A minibinder for an ankyrin repeat domain-containing protein from Pseudoclavibacter

The target sequence: MPNRAHRAEEDSLEAFLADYTPDEATFSLSTGDTPLLRVMLNPDLEARLRIAERLLDDGADASVTLSSGLNALHLLFSNREHDLDGEAALVARLVAGGADANAVSKRHGPPLLAMIDSGMGSLPGVGVVIDAITESTTIDLEVLVNRRGRPRKTLREEIATTDWRIPDVRARLGVPQQA

The starting binder, 72 residues long: EEPAWFREADEMFRRLIAKRGAASVLAAADSDDDDDDELMPEFKAFLSGFPRARRIFYLDMLIEKYKGLASQ

Co-folded model of the target and the binder:
Amino acid sequence: MPNRAHRAEEDSLEAFLADYTPDEATFSLSTGDTPLLRVMLNPDLEARLRIAERLLDDGADASVTLSSGLNALHLLFSNREHDLDGEAALVARLVAGGADANAVSKRHGPPLLAMIDSGMGSLPGVGVVIDAITESTTIDLEVLVNRRGRPRKTLREEIATTDWRIPDVRARLGVPQQA
Amino acid sequence: EEPAWFREADEMFRRLIAKRGAASVLAAADSDDDDDDELMPEFKAFLSGFPRARRIFYLDMLIEKYKGLASQ
């Protein structure tokens, strides 16, 4: 049984499409390993966006999670490099298709914590991605964030107090910085 | 067919488990505090060569794969 999911992670758009069939979009291992989750790891920004869109067009499950609770939003937001406008459209599709913007992974917290910890939240213009989430759901600022230290903070408290420079995130969520 | 670098990470994880025990390795891998973690310096050096999204994805898969070893 060939597993093509890893190709979504590594291929250029042209290489991926050369022998792609729509049946691949719904391929899944019991762990939740799918082409849709893998494509979020692709460092080629055009391939990431266009392959993800093609997989969704062909029936990929936007709500898929790994056994740990990581979903497509966690993985996408963990990248350093982004096409923010293109990814805002992708995020809106993912959320509308059932990707839980408030899902707490065992080790990495909610997707917005992944955005902060990767540095994505500090990018100018990141507010369009937050708007894409809030277009169809509410970000739960009261979830407890997954830090191995104690005491735990809510996501609201983490956004307010983090050393990361995240003015667009704070403005969009209405969370002023605290000293 | 997994990439060669993932197979290398899996082999390194297995070697650490054989040397130090599954509970110790899984606890260390699950921590975001690696300042005083002498248990996994080679593994951390290896992972630091990969983008964060890939580290998160594959480390999570390895942890879930080996999570049952301490209970056997």

The site centred on the target's Leu41, Leu66, Leu70 and Leu75, with Glu9, Arg38, Arg107 and Asp117 supplying charges around them. The binder laid its fourth helix across this patch, with further contacts from its N-terminus and second helix. Every structure and binding outcome here came from computational prediction, and none was measured.

Each design was built on the best one so far, called the reference. Substitutions always refer to the binder, and the residues they touched belong to the target.

Design 1. We began with p.Ser31Pro and p.Ala53Thr. Ser31, in helix 2, had grazed the target's Arg148, while Ala53, in helix 4, had rested against Ser78 and Asn79. Judged against the reference, the pair diminished predicted binding. Pro31 made no steady contact, Thr53 traded Asn79 for Leu41, and the binder's Arg52 stopped packing against Asp117 and Ser118. Threonine may have crowded a tight spot, or proline disturbed its helix.

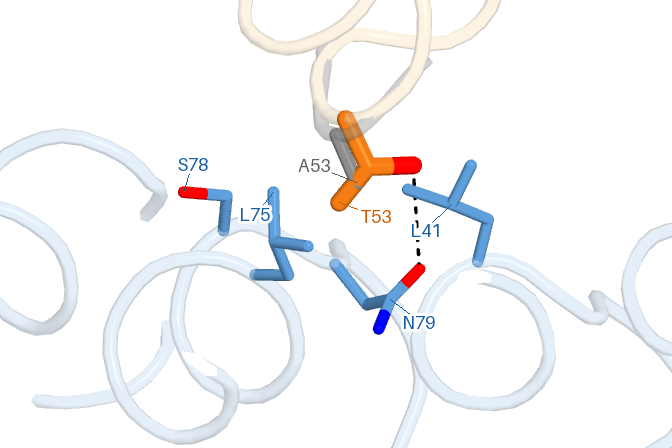
The p.Ala53Thr substitution near Leu41, Ser78 and Asn79, with the old side chain gray, the new one orange and target residues blue, as in all the close-ups. Throughout, dashed lines are the polar contacts of just the one model drawn; the discussion ignores those that don't recur across predictions.

Design 2. Next came p.Tyr58Ser and p.Asp60Tyr, both in helix 4. Tyr58 had hydrogen-bonded to the target's Glu9 and Arg38. Asp60 had hydrogen-bonded to Ser68 and His108 and formed a salt bridge with Arg107. With these substitutions, predicted affinity stayed about where it was. Ser58 lost touch, while Tyr60 packed against Leu66 and Ser68 and bonded to the Thr31 backbone. Either the original polar contacts mattered little or the new ones compensated.

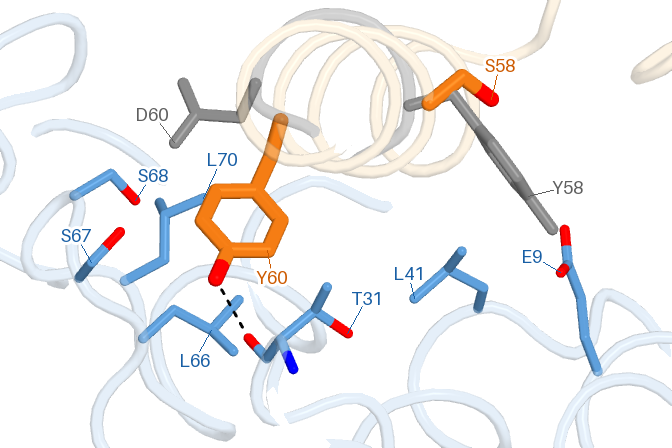
The p.Asp60Tyr and p.Tyr58Ser substitutions, with target Glu9, Thr31, Leu66 and Ser68.

Design 3. This combined p.Ile56Met and p.Phe57His, midway along helix 4. Ile56 had lain against the target's Leu70 and His108, and Phe57 against Arg38, Leu41, Leu66 and Leu75. The variant was predicted to bind more loosely. Met56 kept its partners and added Ser78. His57 hydrogen-bonded to Asp33 but let go of Arg38 and Leu66, and its smaller, polar ring probably suited the leucines poorly.

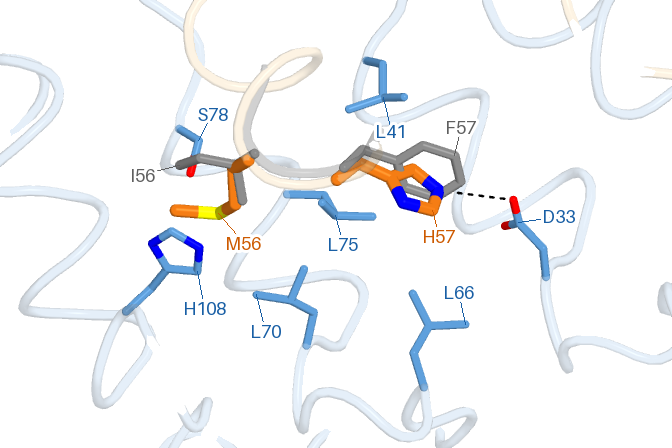
The p.Phe57His and p.Ile56Met substitutions among target Asp33, Leu41, Leu70, Leu75 and His108.

Design 4. Here p.Glu1Trp accompanied p.Tyr58Leu. The N-terminal Glu1 had made a backbone hydrogen bond to the target's His6, and Tyr58 had engaged Glu9 and Arg38. The modelled result was a probable wash. Trp1 packed against His6, and Leu58 found no steady partner. Tyr58 had now been removed twice without evident cost, which suggested that it was dispensable.

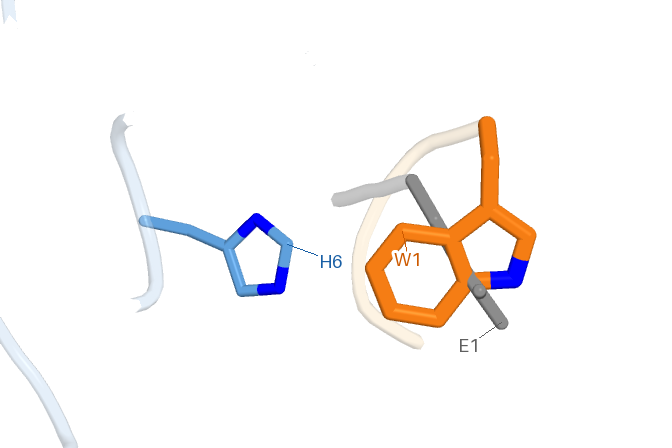
The p.Glu1Trp substitution beside target His6.

Design 5. The substitutions were p.Trp5Pro, in helix 1, and p.Asp32Gly, in a loop. Trp5 had only brushed the target's Glu9, and Asp32 its Arg148. The prediction was an improvement, and this design became the reference. Pro5 skimmed Glu10, Gly32 had no steady contact, and the binder's Tyr58 released Arg38. The contacts did not explain the gain, which may have reflected the binder's own conformation.

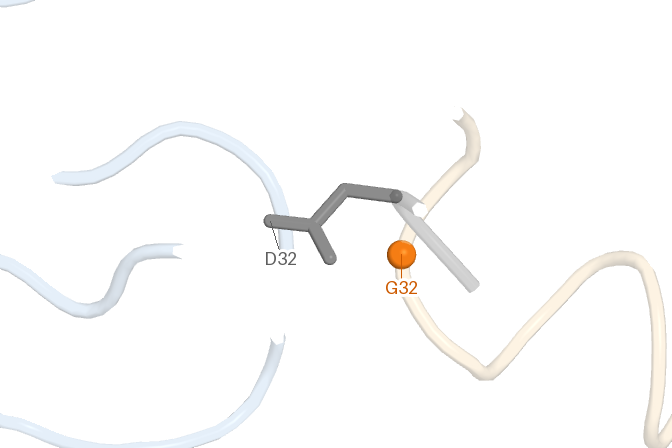
The p.Asp32Gly substitution, with the old binder laid onto the new pose and no target residue near enough to draw.

Design 6. We then had p.Asp30Glu, p.Asp33Glu and p.Met61Ile. Asp30, in helix 2, had formed salt bridges with the target's Lys106 and Arg107. The binder's Asp33, in a loop, had no steady partner, while Met61, in helix 4, lay against the target's Asp33. Against the reference, the three conferred essentially no change in predicted binding. Glu30 only grazed the basic pair, Glu33 stayed free, and Ile61 added Leu66. Extra hydrophobic packing may have offset the lost bridges.

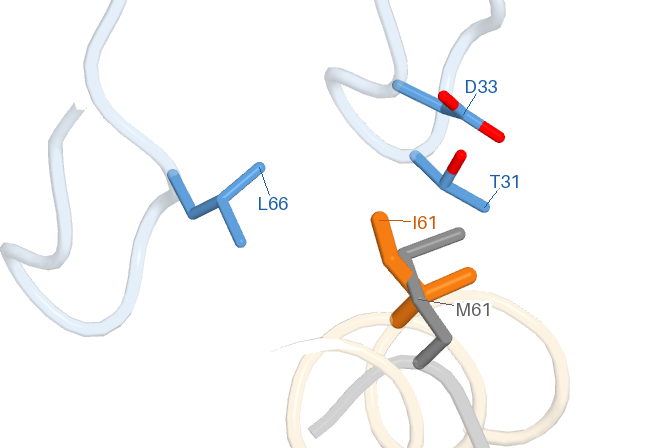
The p.Met61Ile substitution, with target Thr31, Asp33 and Leu66.

Design 7. This paired p.Glu2Trp with p.Asp30Trp. Glu2, in the N-terminal loop, had bridged to the target's Arg38 while sitting near its like-charged Asp33, and Asp30 had paired with Lys106 and Arg107. With the two tryptophans, computed affinity fell. Trp2 packed against Leu29 and Arg38, and Trp30 against Lys106 and Arg107, but the binder's Ile56 left Leu70. Bulky rings apparently made poor replacements for acids facing basic residues, though either could have been responsible.

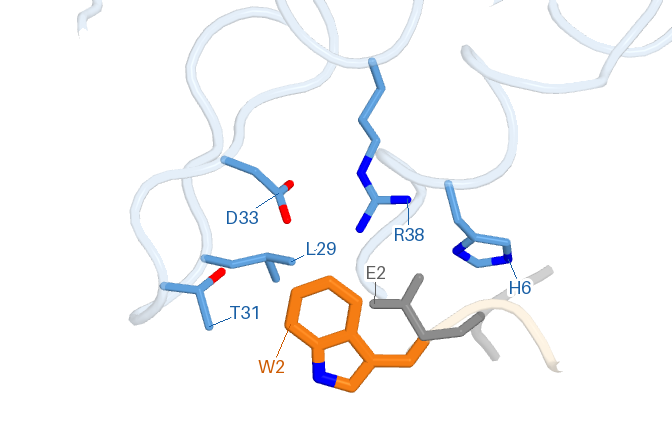
The p.Glu2Trp substitution, with target His6, Leu29, Asp33 and Arg38.

Design 8. Helix 4 received p.Ala53Leu, p.Phe57His and p.Met61Ile. Ala53 had nestled against the target's Ser78 and Asn79, with a backbone hydrogen bond to Ser78. Phe57 had covered the leucine patch, and Met61 had touched Asp33. This binder was predicted to hold the target far more loosely. No reliable pose emerged, so there were no new contacts to read. Since Ile61 had been tolerated in design 6, suspicion fell on bulk at 53 and polarity at 57.

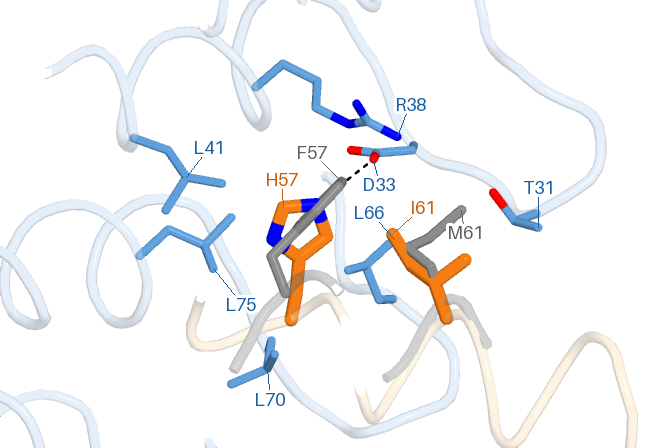
The p.Phe57His and p.Met61Ile substitutions, with target Asp33, Leu41, Leu66 and Leu75.

Design 9. The next pair was p.Glu2Tyr and p.Asp60Glu. Glu2 had bridged to the target's Arg38, and Asp60 had engaged Ser68, Leu70 and Arg107. The prediction put it about level with the reference. Tyr2 settled against His6 and Leu29, while the longer Glu60 preserved the aspartate's interactions and reached Leu66. The salt bridge at position 2 therefore seemed replaceable.

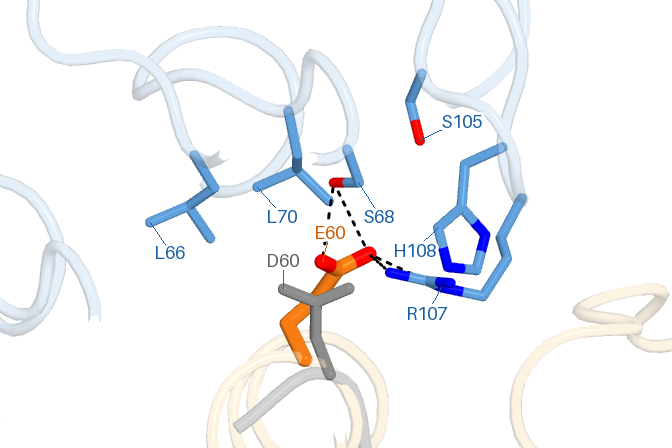
The p.Asp60Glu substitution, with target Leu66, Ser68, Leu70 and Arg107.

Design 10. This carried p.Arg52Ala and p.Arg54Lys, early in helix 4. Arg52 had packed against the target's Asp117 and Ser118, with a salt bridge to the former, and Arg54 had paired with Glu9. In the computed comparison, there was no real change from the reference. Ala52 touched Ser78, and Lys54 bridged to Glu9 and Glu10. Lysine kept a charge suited to those acids, and the Asp117 bridge appeared optional.

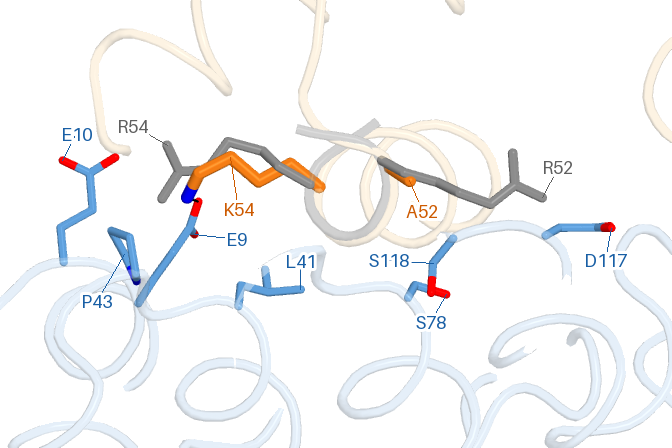
The p.Arg54Lys and p.Arg52Ala substitutions, with target Glu9, Glu10, Ser78 and Asp117.

Design 11. Here p.Arg52Gln, p.Ile56His and p.Asp60Gln ran along one face of helix 4. The old residues had met the target at Asp117 and Ser118, at Leu70 and His108, and at Ser68, Leu70 and Arg107, respectively. Judged against the reference, predicted binding was greatly diminished. Gln52 made only glancing contact, His56 hydrogen-bonded to His108, and Gln60 to Ser67 and Ser68; neither of the last two covered Leu70. As positions 52 and 60 had tolerated other changes, losing the hydrophobic Ile56 was the likeliest cause.

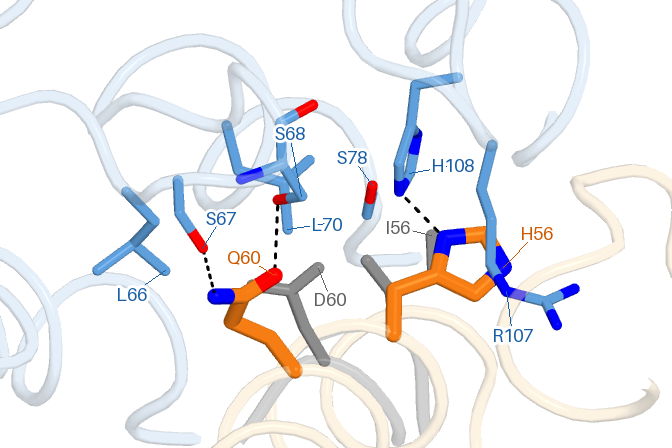
The p.Asp60Gln and p.Ile56His substitutions, with target Ser67, Ser68, Leu70 and His108.

Design 12. We moved to p.Arg52Tyr and p.Met61Phe. Arg52 had reached the target's Asp117 and Ser118, and Met61 its Asp33. With these aromatic residues, predicted affinity dropped. Tyr52 packed against Ser78, Asp117 and Ser118 without a salt bridge, and Phe61 against Thr31 and Asp33. Alanine had also lacked that bridge, so a large ring fitting badly against polar residues, at either position, seemed the better explanation.

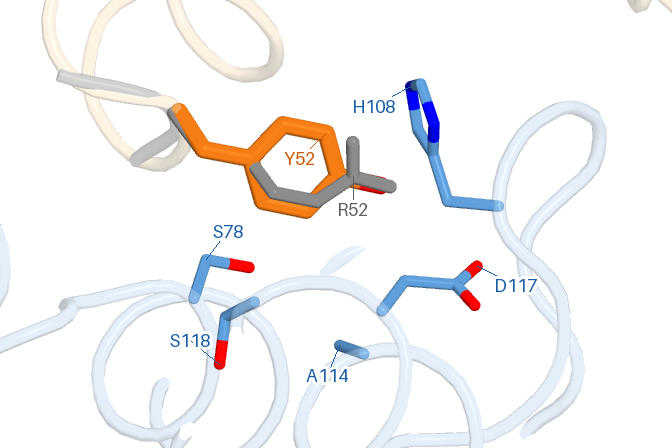
The p.Arg52Tyr substitution, with target Ser78, Asp117 and Ser118.

Design 13. This joined p.Met61Ile to p.Gly68Ile, farther along helix 4. Met61 had touched the target's Asp33, while Gly68 had no steady contact. The variant was predicted to bind more tightly and became the reference. Ile61 added Leu66, and Ile68 packed against Ser30 and Thr31. The binder's Ile56 also gained Leu75, and its Phe57 gained Leu37. The isoleucines plausibly extended the packed face, and replacing glycine may have steadied the helix, but neither was tested alone.

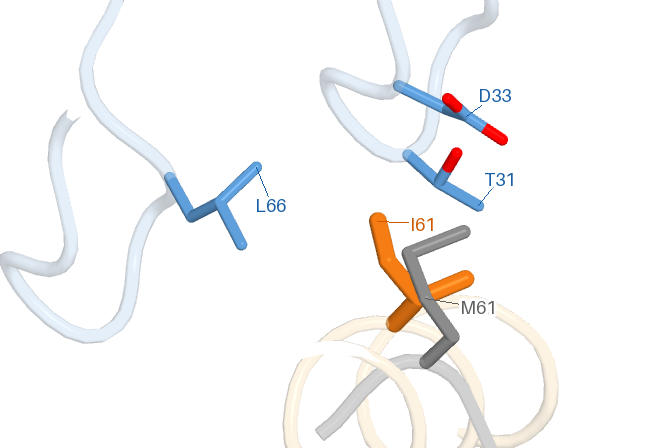
The p.Met61Ile substitution beside target Thr31, Asp33 and Leu66.

Design 14. The substitutions were p.Pro3Lys, p.Pro5Leu and p.Asp30Asn. Pro3, in the N-terminal loop, had rested against the target's His6 and Glu10; Pro5 had skimmed Glu10, and Asp30 Lys106. The prediction pointed to a severe impairment. Lys3 merely grazed Glu10, Leu5 had no steady partner, and Asn30 brushed Arg107. The binder's Glu1 also lost its bond to His6, and Glu2 its bridge to Arg38. The rigid prolines may have been holding the N-terminus in place.

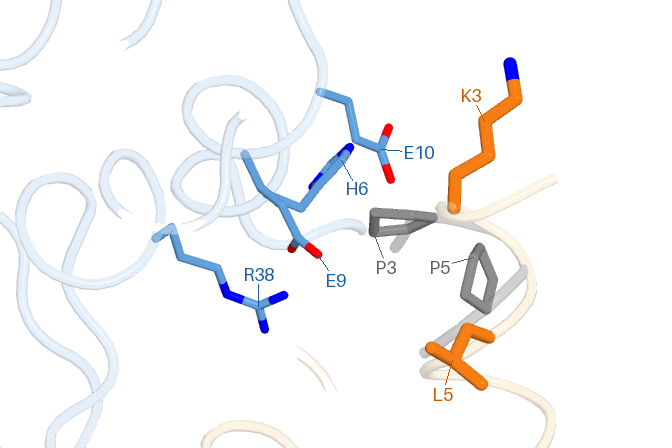
The p.Pro3Lys and p.Pro5Leu substitutions, with target His6, Glu9, Glu10 and Arg38.

Design 15. Next were p.Asp34Glu and p.Phe57Gln. Asp34, in a loop, had lightly touched the target's Arg107 and residues 146 to 148. Phe57 had packed against Asp33, Leu37, Arg38, Leu41 and Leu75. The computed result was a large regression from the reference. Glu34 just brushed Arg107. Gln57 kept Leu41 and Leu75 and hydrogen-bonded to Asp33, but abandoned Leu37 and Arg38. As with histidine, a polar bond apparently could not replace the phenyl ring's packing.

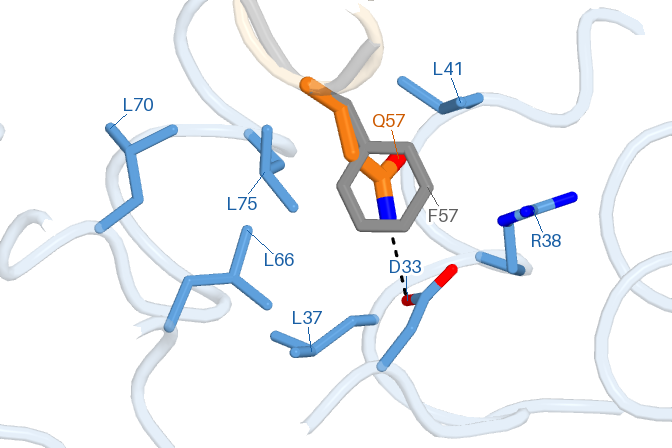
The p.Phe57Gln substitution among target Asp33, Leu37, Arg38, Leu41 and Leu75.

Design 16. This combined p.Glu1Ser, p.Phe13Met and p.Phe50Leu. Glu1 had bonded through its backbone to the target's His6. Neither Phe13, in helix 1, nor Phe50, in a loop, had a steady target contact. Together they conferred improved predicted binding and gave us a new reference. Ser1 kept the backbone bond, Met13 and Leu50 stayed off the interface, and the binder's Glu2 now packed against His6. These contacts explained little; less negative charge near the target's acidic helix, or better internal packing, might have helped.

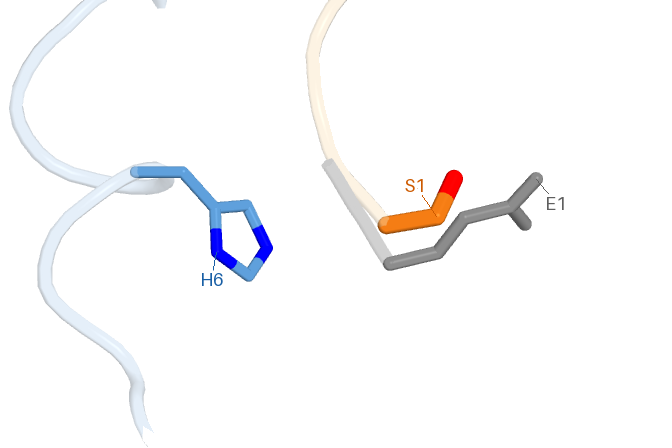
The p.Glu1Ser substitution beside target His6.

Design 17. Here we had p.Asp30Met and p.Asp60Ser. Asp30 had bridged to the target's Lys106 and Arg107, while Asp60 had bridged to Arg107 and hydrogen-bonded to Ser68 and His108. With both acids replaced, predicted affinity stayed roughly where it was. Met30 made no steady contact, and Ser60 retained only the bond to Ser68. These salt bridges probably contributed little, as often happens where water competes for the charges.

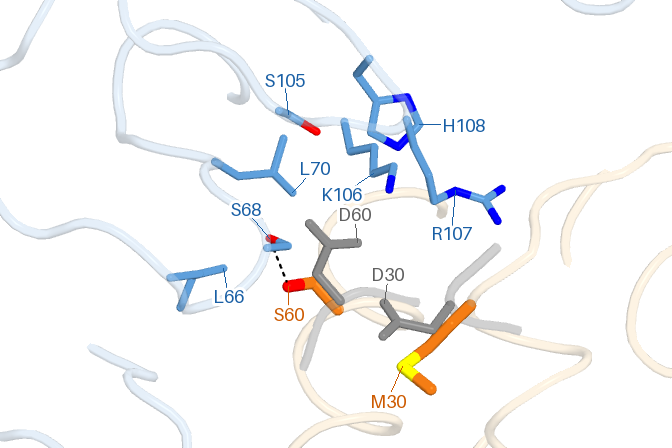
The p.Asp60Ser and p.Asp30Met substitutions, with target Ser68, Lys106, Arg107 and His108.

Design 18. This paired p.Glu2Ser with p.Ile56Gln. Glu2 had packed against the target's His6 and bridged to Arg38, and Ile56 had lain against Leu70 and His108. The binder was predicted to bind much more loosely. Ser2 lost contact, and the binder's Ser1 released His6. Gln56 hydrogen-bonded to Ser78 and His108 but left Leu70. Polarity at 56 again looked costly, although the loosened N-terminus could have shared the blame.

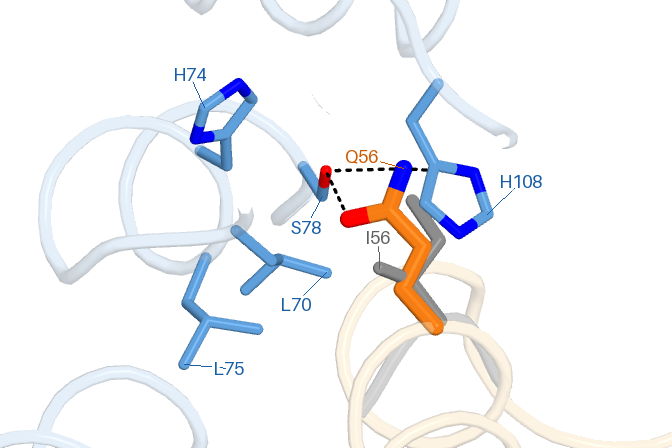
The p.Ile56Gln substitution, with target Leu70, Leu75, Ser78 and His108.

The best overall was design 16, which had a confidently modelled interface and was predicted to bind far better than the start. It carried p.Trp5Pro and p.Asp32Gly from design 5, p.Met61Ile and p.Gly68Ile from design 13, and its own p.Glu1Ser, p.Phe13Met and p.Phe50Leu.

Its sequence: SEPAPFREADEMMRRLIAKRGAASVLAAADSGDDDDDELMPEFKAFLSGLPRARRIFYLDILIEKYKILASQ

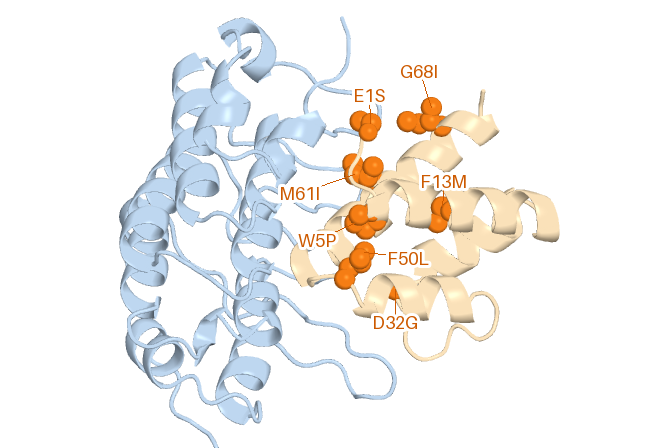
The whole final complex, with the target pale blue, the binder pale orange and side chains that differ from the start as orange spheres.

So what did this target want? Substitutions always came in groups, so each preference was an inference. The predictions favored a hydrophobic face on the binder's helix 4: phenylalanine at 57 against the target's Leu37, Leu41, Leu66 and Leu75, isoleucine at 56 against Leu70 and His108, and a small alanine at 53 beside Ser78. Isoleucines at 61 and 68 extended that face toward the target's Ser30 and Thr31. The favored N-terminus kept prolines at 3 and 5 and stayed against the target's His6 and Glu10.

The rim was more forgiving. Arginine or lysine at binder position 54 suited the target's Glu9, while Tyr58 and the charges at 30, 52 and 60 could each be lost without a predicted penalty. The predictions argued against larger residues at 53, aromatic rings at 52 and 61 together, and tryptophans at 2 and 30 together. Above all, they disfavored polar side chains at 56 or 57, even ones that made new hydrogen bonds.